# Side-chain replacements in a minibinder against an Fe/B12 periplasmic-binding domain-containing protein

The target, an Fe/B12 periplasmic-binding domain-containing protein from Leotiomycetes (possibly a single domain of it), had this sequence: MSIIHPAINPCPHTQPSKTAPPENIPRTSLLLLILIPHQYPHTPHRPLSPSPDYHSDVSIFGPYKLVTVNKVPARAKILIGRVVEDVKEDYTIEYVKNAERLEDVKAMVEEQQPDVLFVASMWTTEEANEIQSIAKSTKPGIKTMAIPHGLQVEKGPDAVVEFLKKQWPGLVDN

The starting design was a three-helix minibinder of 64 residues: MIELYREVLEEVKKNGLYDKFRKFRREIYEAMANGESLDKFLPSEPMDEFMEIYERVLRRRAGR

Predicted starting complex, target first:
């Protein structure tokens, strides 16, 4: 069928067995998969669409409105900027605001209605739990993540960026 | 197809390979933009690595 016999060099005998685990998957099959984001160009905003399920002019995943809770806003901007840039081909993340203090979190969540909130690594476990609790009580359904306390000090900012990128799919895929 | 892509991307990220995947994809996109054949990517080491991930995802989807 036209669906896929996608060997780049079409070997006449490369028919994989379909009755068991796929043992002989064509590499061109993966190429086609990798090219999916090329078929959906990155857009800087999400148009409202009455056809919600598979409108072809929308980014593959997103947009997600992101806020942070970080005592050092400039550092948050740098770290989040790296995450946004590194995943932009697949995810559209709109980083919109930071709260520097725990008492500002409720107001920020009310104002911004974010999809995702990150708690920076300088907050203790107890403080991070409280921040996440405030966010979730303010907007049910918000996704929150706390960077492990001390991670940036112990392993540096590259480790924080890698942690966030690693955790992102499980966080946003519901 | 998009759901399969999402699962492959999740598996890539869980294995800490997203930066390598992104670089590989960028090289493929650039070759396409230049009108070059993509045949050189098929025997490449990144293809070997990502095929292992892709096969794992496909087996998982087949209900195993």
């Amino acid at each position: 069928m036209s669906i896929i016999h996608p060997a780049i060099n079409p070997c006449p005998h490369t028919q994989p067995s379909k009755t068991a685990p796929p043992e002989n998957i064509p590499r061109t099959s993966l190429l086609l998969l990798i090219l999916i984001p090329h078929q959906y160009p990155h857009t800087p905003h999400r148009p409202l669409s009455p056809s919600p399920d598979y409108h072809s002019d929308v980014s593959i995943f997103g947009p997600y409105k992101l806020v942070t809770v970080n005592k050092v806003p400039a550092r948050a901007k740098i770290l989040i900027g790296r995450v946004v840039e590194d995943v932009k081909e697949d995810y559209t993340i709109e980083y919109v605001k930071n709260a520097e203090r725990l008492e500002d979190v409720k107001a920020m969540v009310e104002e911004q209605q974010p999809d995702v909130l990150f708690v920076a690594s300088m907050w203790t476990t107890e403080e991070a739990n409280e921040i996440q609790s405030i966010a979730k009580s303010t907007k049910p359904g918000i996704k929150t993540m706390a960077i492990p306390h001390g991670l940036q000090v112990e392993k540096g900012p590259d480790a924080v960026v890698e942690f966030l990128k690693k955790q992102w799919p499980g966080l946003v895929d519901n | 197809m998009i759901e399969l892509y999402r699962e492959v991307l999740e598996e890539v990220k869980k294995n800490g390979l997203y930066d390598k995947f992104r670089k590989f994809r960028r090289e493929i996109y650039e070759a396409m933009a230049n009108g070059e054949s993509l045949d050189k990517f098929l025997p490449s080491e990144p293809m070997d690595e990502f095929m292992e991930i892709y096969e794992r995802v496909l087996r998982r989807r087949a209900g195993r």

The site centred on a largely hydrophobic helical stretch of the target, from Arg27 to His38. The binder's first helix also reached target Phe61, Pro169 and Asp173, its second faced the acidic Asp86, Glu89 and Asp90, and its third lay along Ile25, Arg27 and Leu30. All structures and effects on binding described here came from computation, not experiment. Each trial was compared with the working design, the best obtained up to that point.

## The third helix and its surroundings

Trial 1 combined L42F and R64I. Binder Leu42, in a loop, lay against target Arg27 and Thr28 and hydrogen-bonded to Arg27 through backbone, while Arg64 only grazed target Ala20 and Pro21. The variant was a poorer predicted binder. It could not be placed reliably on the target, so its contacts offered no explanation.

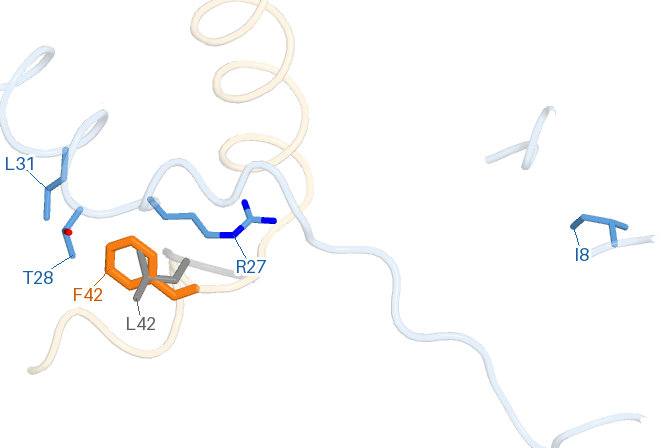
L42F beside target Arg27, Thr28 and Leu31, with the old side chain in gray, the new one in orange and target residues in blue. The close-ups each come from a single predicted structure, whose polar contacts are dashed; the text goes by what most predictions agree on, which may be fewer bonds.

Trial 2 paired Y54T with R64E, again at the peripheral terminus. Binder Tyr54 covered target Ile25, Ser29, Leu30 and Leu33 and hydrogen-bonded to Ser29. The pair underperformed in silico, and its binding mode was uncertain. Threonine may have been too short to cover that surface, although the replacements were not separated.

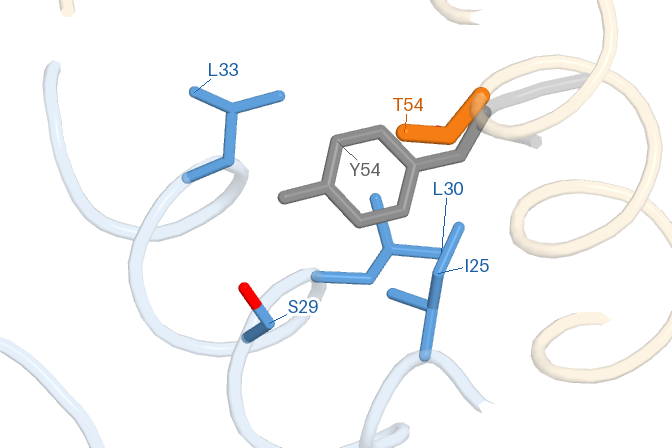
Y54T, overlaid on the earlier pose, with target Ile25, Ser29, Leu30 and Leu33.

In trial 3, D48Y replaced the binder aspartate that formed a salt bridge with target Arg27. This was predicted to be damaging. No dependable structure emerged, but losing the charge partner for Arg27 was a plausible cause.

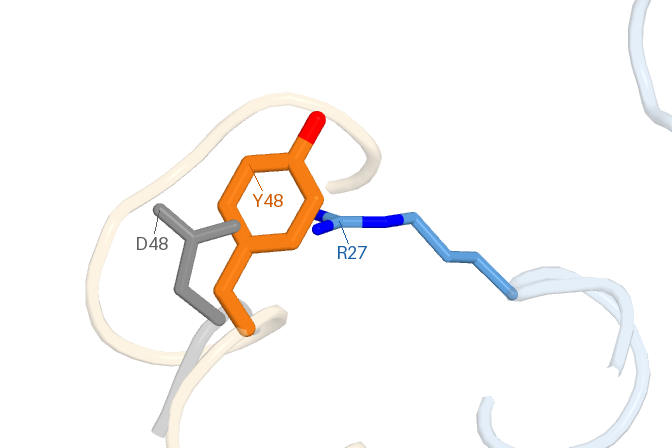
D48Y, overlaid on the earlier pose, with target Arg27.

Trial 4 introduced L4V and Y54I. Binder Leu4 touched target Leu33, at the edge of the patch covered by Tyr54. The variant was expected to be a weaker binder, and its placement was unresolved. Both side chains became smaller and β-branched, which could have reduced packing or helix stability.

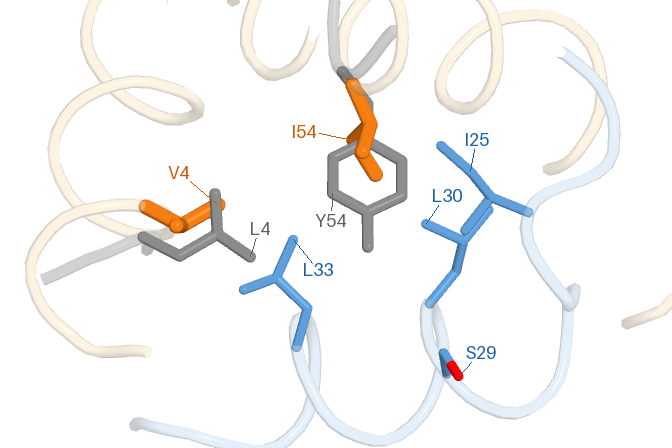
Y54I and L4V near target Ile25, Ser29, Leu30 and Leu33.

Trial 5 tested L4F, at the same Leu33 contact, with M51L, where the binder's methionine met target Ile25, Arg27 and Leu30. By the model, this variant was less likely to bind. Without a trustworthy pose, the loss could not be traced to either replacement, and the starting sequence remained the working design.

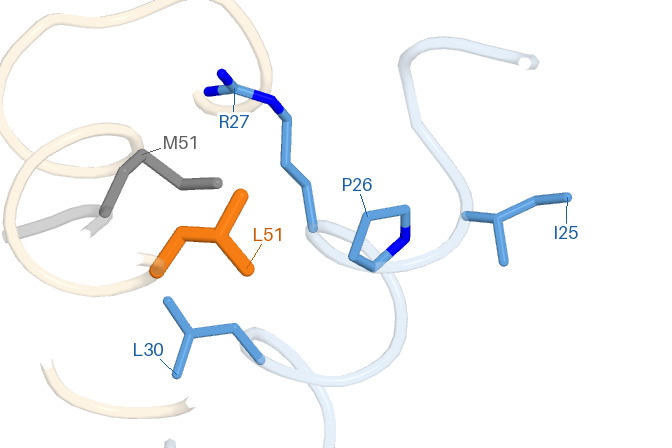
M51L among target Ile25, Pro26, Arg27 and Leu30.

## The first helix

Trial 6 brought together I2L and K13V. Binder Ile2 rested against target Tyr40 and Phe61, and Lys13 against target Pro169. The variant was a far better predicted binder and became the working design. Leu2 now met target Ile60, and Val13 touched Lys166 as well as Pro169. Leucine may have suited the helix better, and valine removed a positive charge near a target lysine, but their contributions could not be separated.

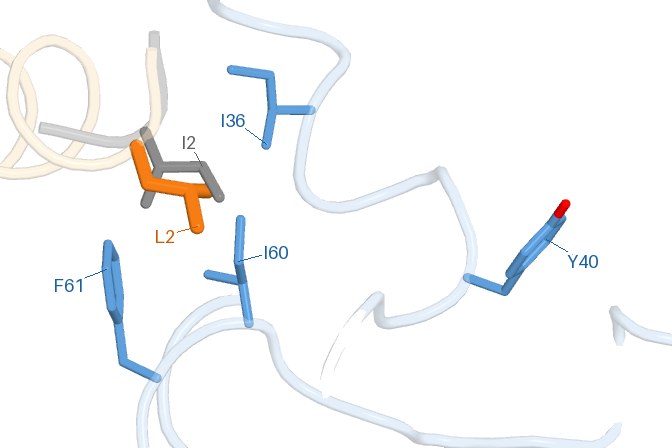
I2L with target Ile36, Tyr40, Ile60 and Phe61.

In trial 7, E10R reversed the charge of a binder glutamate that touched target Pro169 and lay close to Asp173. The replacement was predicted to be advantageous and was carried forward. Arg10 kept the Pro169 contact without yet forming a salt bridge, so relief of repulsion from Asp173 was the likeliest reason.

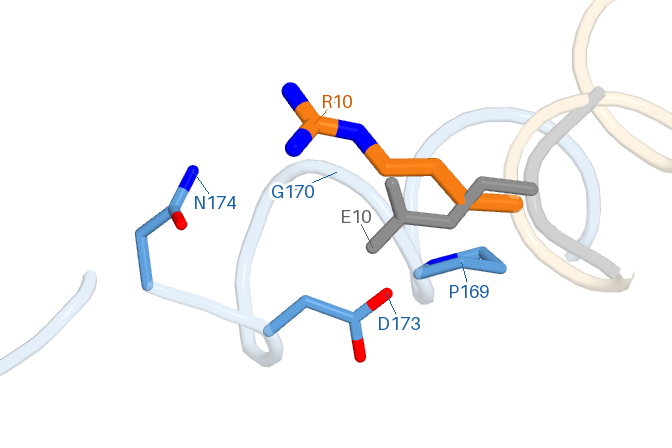
E10R near target Pro169, Gly170, Asp173 and Asn174.

Trial 8 made K14R, where the binder's lysine only brushed target Lys166. The change was predicted to be tolerated, with essentially no effect, and was not kept. Arginine was equally peripheral and carried the same charge, which probably explained the indifference.

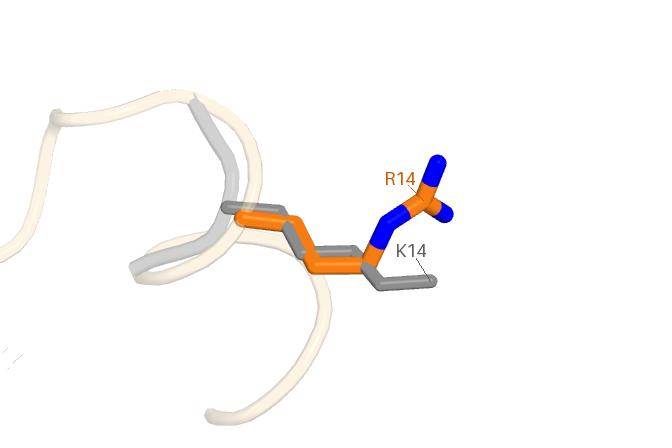
K14R, with no target residue near enough to be drawn.

Trial 9 combined L2D, R6K and V13K. In the working design, binder Leu2 and Arg6 both touched target Phe61, Arg6 also formed a salt bridge with Asp173, and Val13 met Lys166 and Pro169. The variant underperformed by a wide margin in silico. Asp2 scarcely reached Phe61, Lys6 lacked the salt bridge, and Lys13 lost the Lys166 contact. Any of these losses could have contributed.

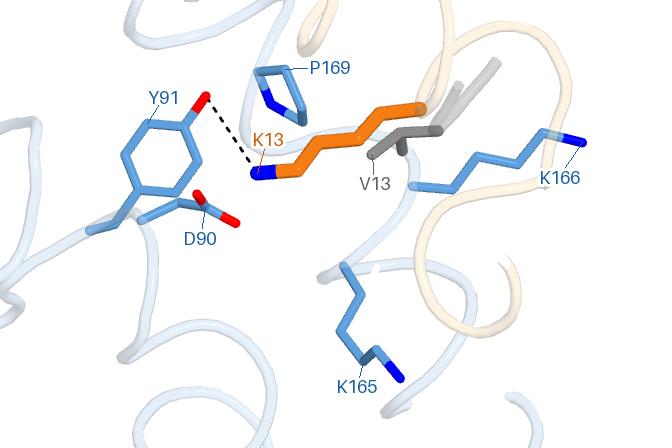
V13K with target Lys165, Lys166 and Pro169.

## The acidic patches and their borders

In trial 10, R22F replaced a binder arginine that hydrogen-bonded to the backbone of target Asp86 and paired with Glu89, though it also sat near Lys165. The result was expected to be a much weaker binder. Phe22 made only glancing contact with Asp86 and Glu89, and the salt bridge from binder Arg6 to target Asp173 also disappeared. An uncharged ring evidently could not supply the polar interactions this patch offered.

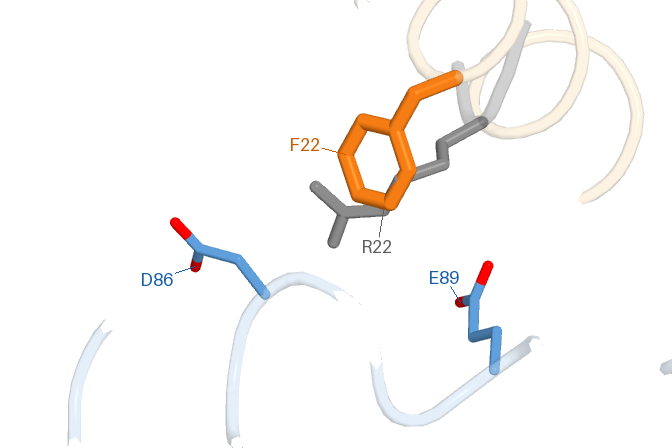
R22F facing target Asp86 and Glu89.

Trial 11 tested R6M alone, at the binder arginine spanning target Phe61 and Asp173. It gave a poorer predicted binder. Methionine still touched both residues but could form no salt bridge, and binder Leu2 slipped from Phe61. Packing alone therefore seemed insufficient here.

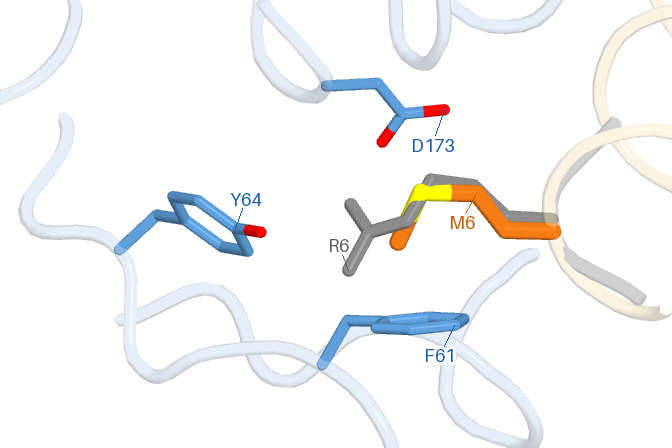
R6M with target Phe61, Tyr64 and Asp173.

Trial 12 paired L2D with Y29I, altering the binder's contacts with target Phe61 and His38, respectively. This variant was less likely to bind, by the model. Ile29 retained His38 and added target Leu35, whereas Asp2 left Phe61 and only skimmed Ser59. The lost hydrophobic contact was a reasonable suspect, though it was not isolated.

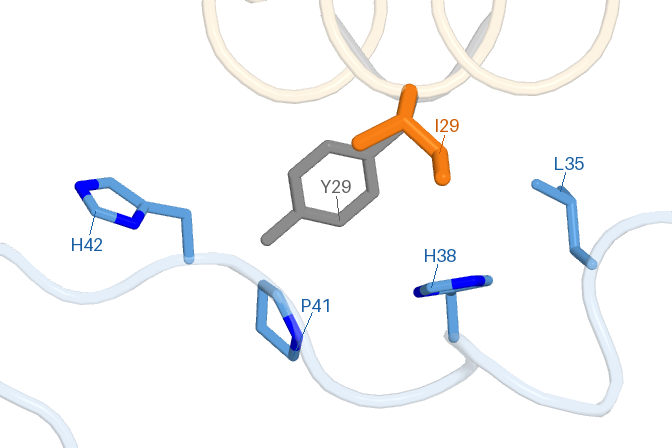
Y29I near target Leu35, His38, Pro41 and His42.

## The target's hydrophobic helix and its flanks

In trial 13, M47E changed a binder methionine nestled among target Arg27, Leu30 and Leu31. The replacement was predicted to be severely damaging. Despite the nearby arginine, Glu47 found no stable partner, and binder Leu42 lost its hold on Arg27. A carboxylate was probably too costly to bury beside the leucines.

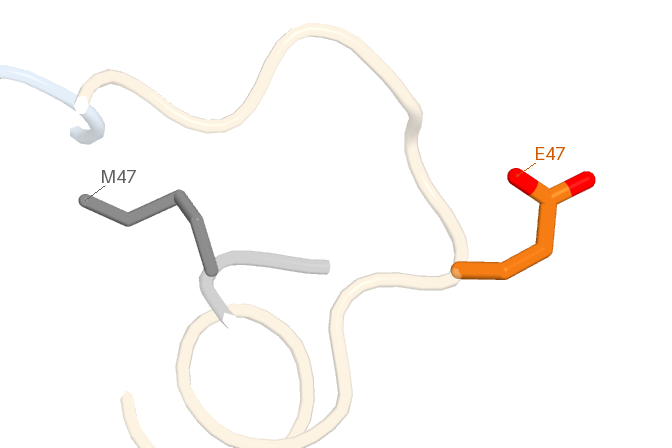
M47E, with the old binder overlaid on the new pose and no target residue close enough to be drawn.

Trial 14 combined L2A and R25M. Binder Leu2 touched target Phe61, while Arg25 lay against Ile34 and His38 and formed salt bridges with Glu89 and Asp90. The variant was a far poorer predicted binder. The pose shifted, Met25 kept only Ile34, and Ala2 left Phe61, as did binder Tyr5. Lost charge pairing and reduced packing could both have mattered.

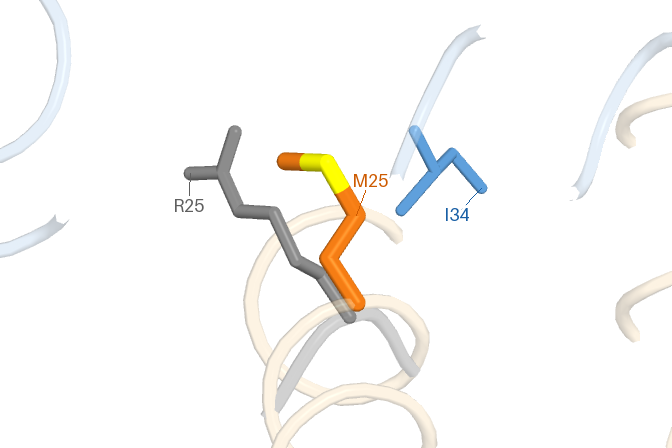
R25M beside target Ile34, with the old binder overlaid on the new pose.

Trial 15 introduced Y5D and E55Q. Binder Tyr5 contacted target Leu33, Pro37 and Phe61 and hydrogen-bonded to Asp90, while Glu55 touched target Ile25. The pair greatly underperformed in silico and yielded no reliable complex. Y5D was the likelier culprit, since it would remove a central ring and put a negative charge near Asp90, but it was not tested alone.

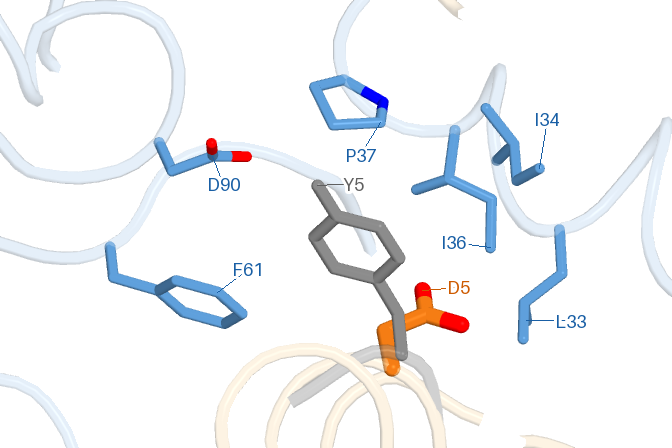
Y5D, overlaid on the earlier pose, with target Leu33, Pro37, Phe61 and Asp90.

Trial 16 examined Y54I by itself, at the binder tyrosine covering target Ile25, Ser29, Leu30 and Leu33. The variant was expected to be a weaker binder. Ile54 retained the leucines but lost Ile25 and the hydrogen bond to Ser29. As with threonine earlier, the shorter side chain apparently lacked tyrosine's reach.

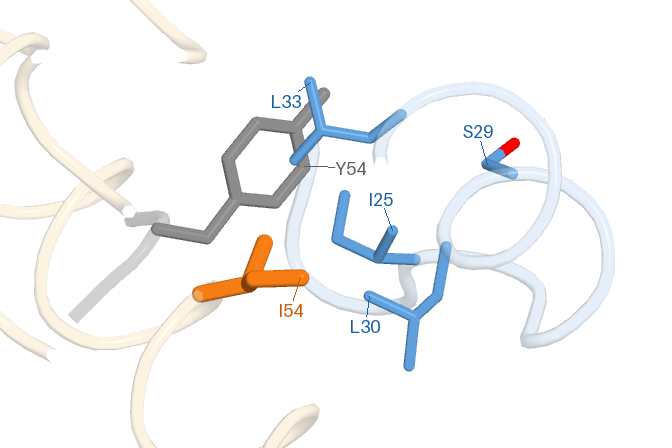
Y54I with target Ile25, Ser29, Leu30 and Leu33.

Trial 17 combined R10K, E55L and L58F. Binder Arg10 touched target Pro169, and Glu55 and Leu58 both touched target Ile25. The combination was predicted to be damaging. Lys10 moved from Pro169 to Asp173, Leu55 stayed on Ile25, and Phe58 made no lasting contact. Binder Met51 also lost Ile25, so looser packing there may have contributed.

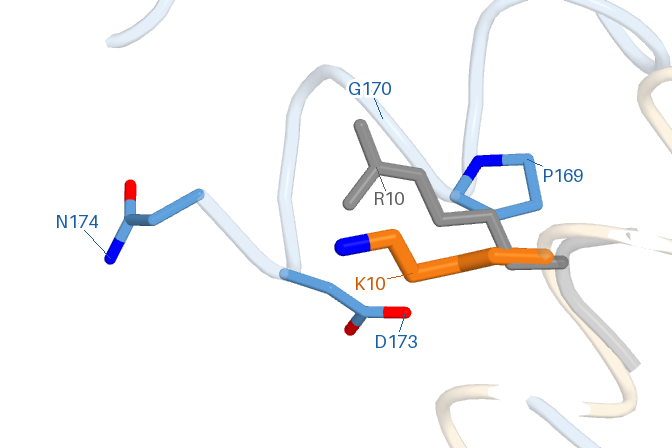
R10K near target Pro169, Gly170, Asp173 and Asn174.

Trial 18 made Y18G, Y29K and L38V. Binder Tyr18 lay against target Val87 and Asp90 and hydrogen-bonded to the latter, Tyr29 touched target His38, and Leu38 grazed target Leu31. The variant outperformed the working design in silico and replaced it. In a shifted pose, Lys29 met Leu35 and His38 and formed a salt bridge with Glu89, which binder Arg22 and Arg26 relinquished. Val38 settled against Leu31, while Gly18 made no steady contact. The new pairing and packing may have outweighed the lost tyrosine contacts, but no single replacement could be credited.

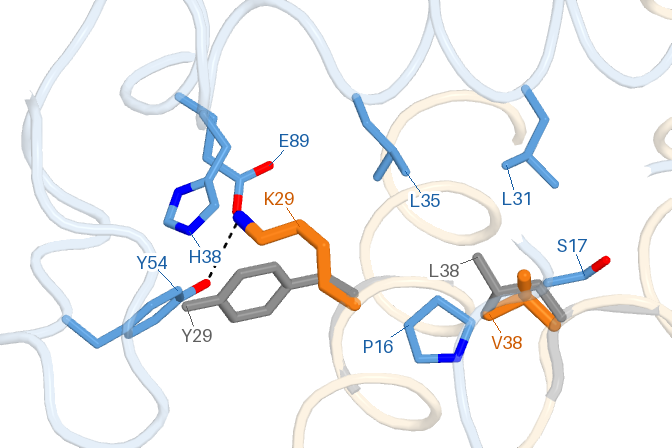
Y29K and L38V with target Leu31, Leu35, His38 and Glu89, the old binder overlaid on the new pose.

## The interface as a whole

The best design carried I2L, E10R, K13V, Y18G, Y29K and L38V, and was a far better predicted binder than the start. In its confidently modelled interface, binder Arg10 had joined Arg6 in pairing with target Asp173.

Its sequence was: MLELYREVLREVVKNGLGDKFRKFRREIKEAMANGESVDKFLPSEPMDEFMEIYERVLRRRAGR

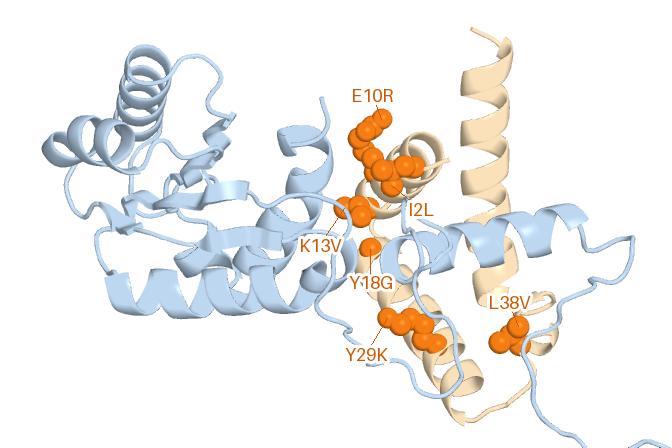
The final complex, with the target in pale blue, the binder in pale orange and side chains differing from the start as orange spheres.

The predictions favored a hydrophobic core against the target's Leu30, Leu31 and Leu33, bordered by complementary charges. Single replacements supported methionine at binder position 47, tyrosine at 54, aspartate at 48 opposite target Arg27, and arginines at 6 and 10 near target Asp173 and at 22 near Asp86. Combined replacements gave less direct support for tyrosine at binder position 5, leucine at 2, valine at 13 and 38, and basic residues at 25 and 29 facing the target's Glu89 and Asp90 patch. The model disfavored acidic side chains at hydrophobic contacts or beside target carboxylates, neutral substitutes for salt-bridging residues, and shorter side chains in place of the binder's Tyr54.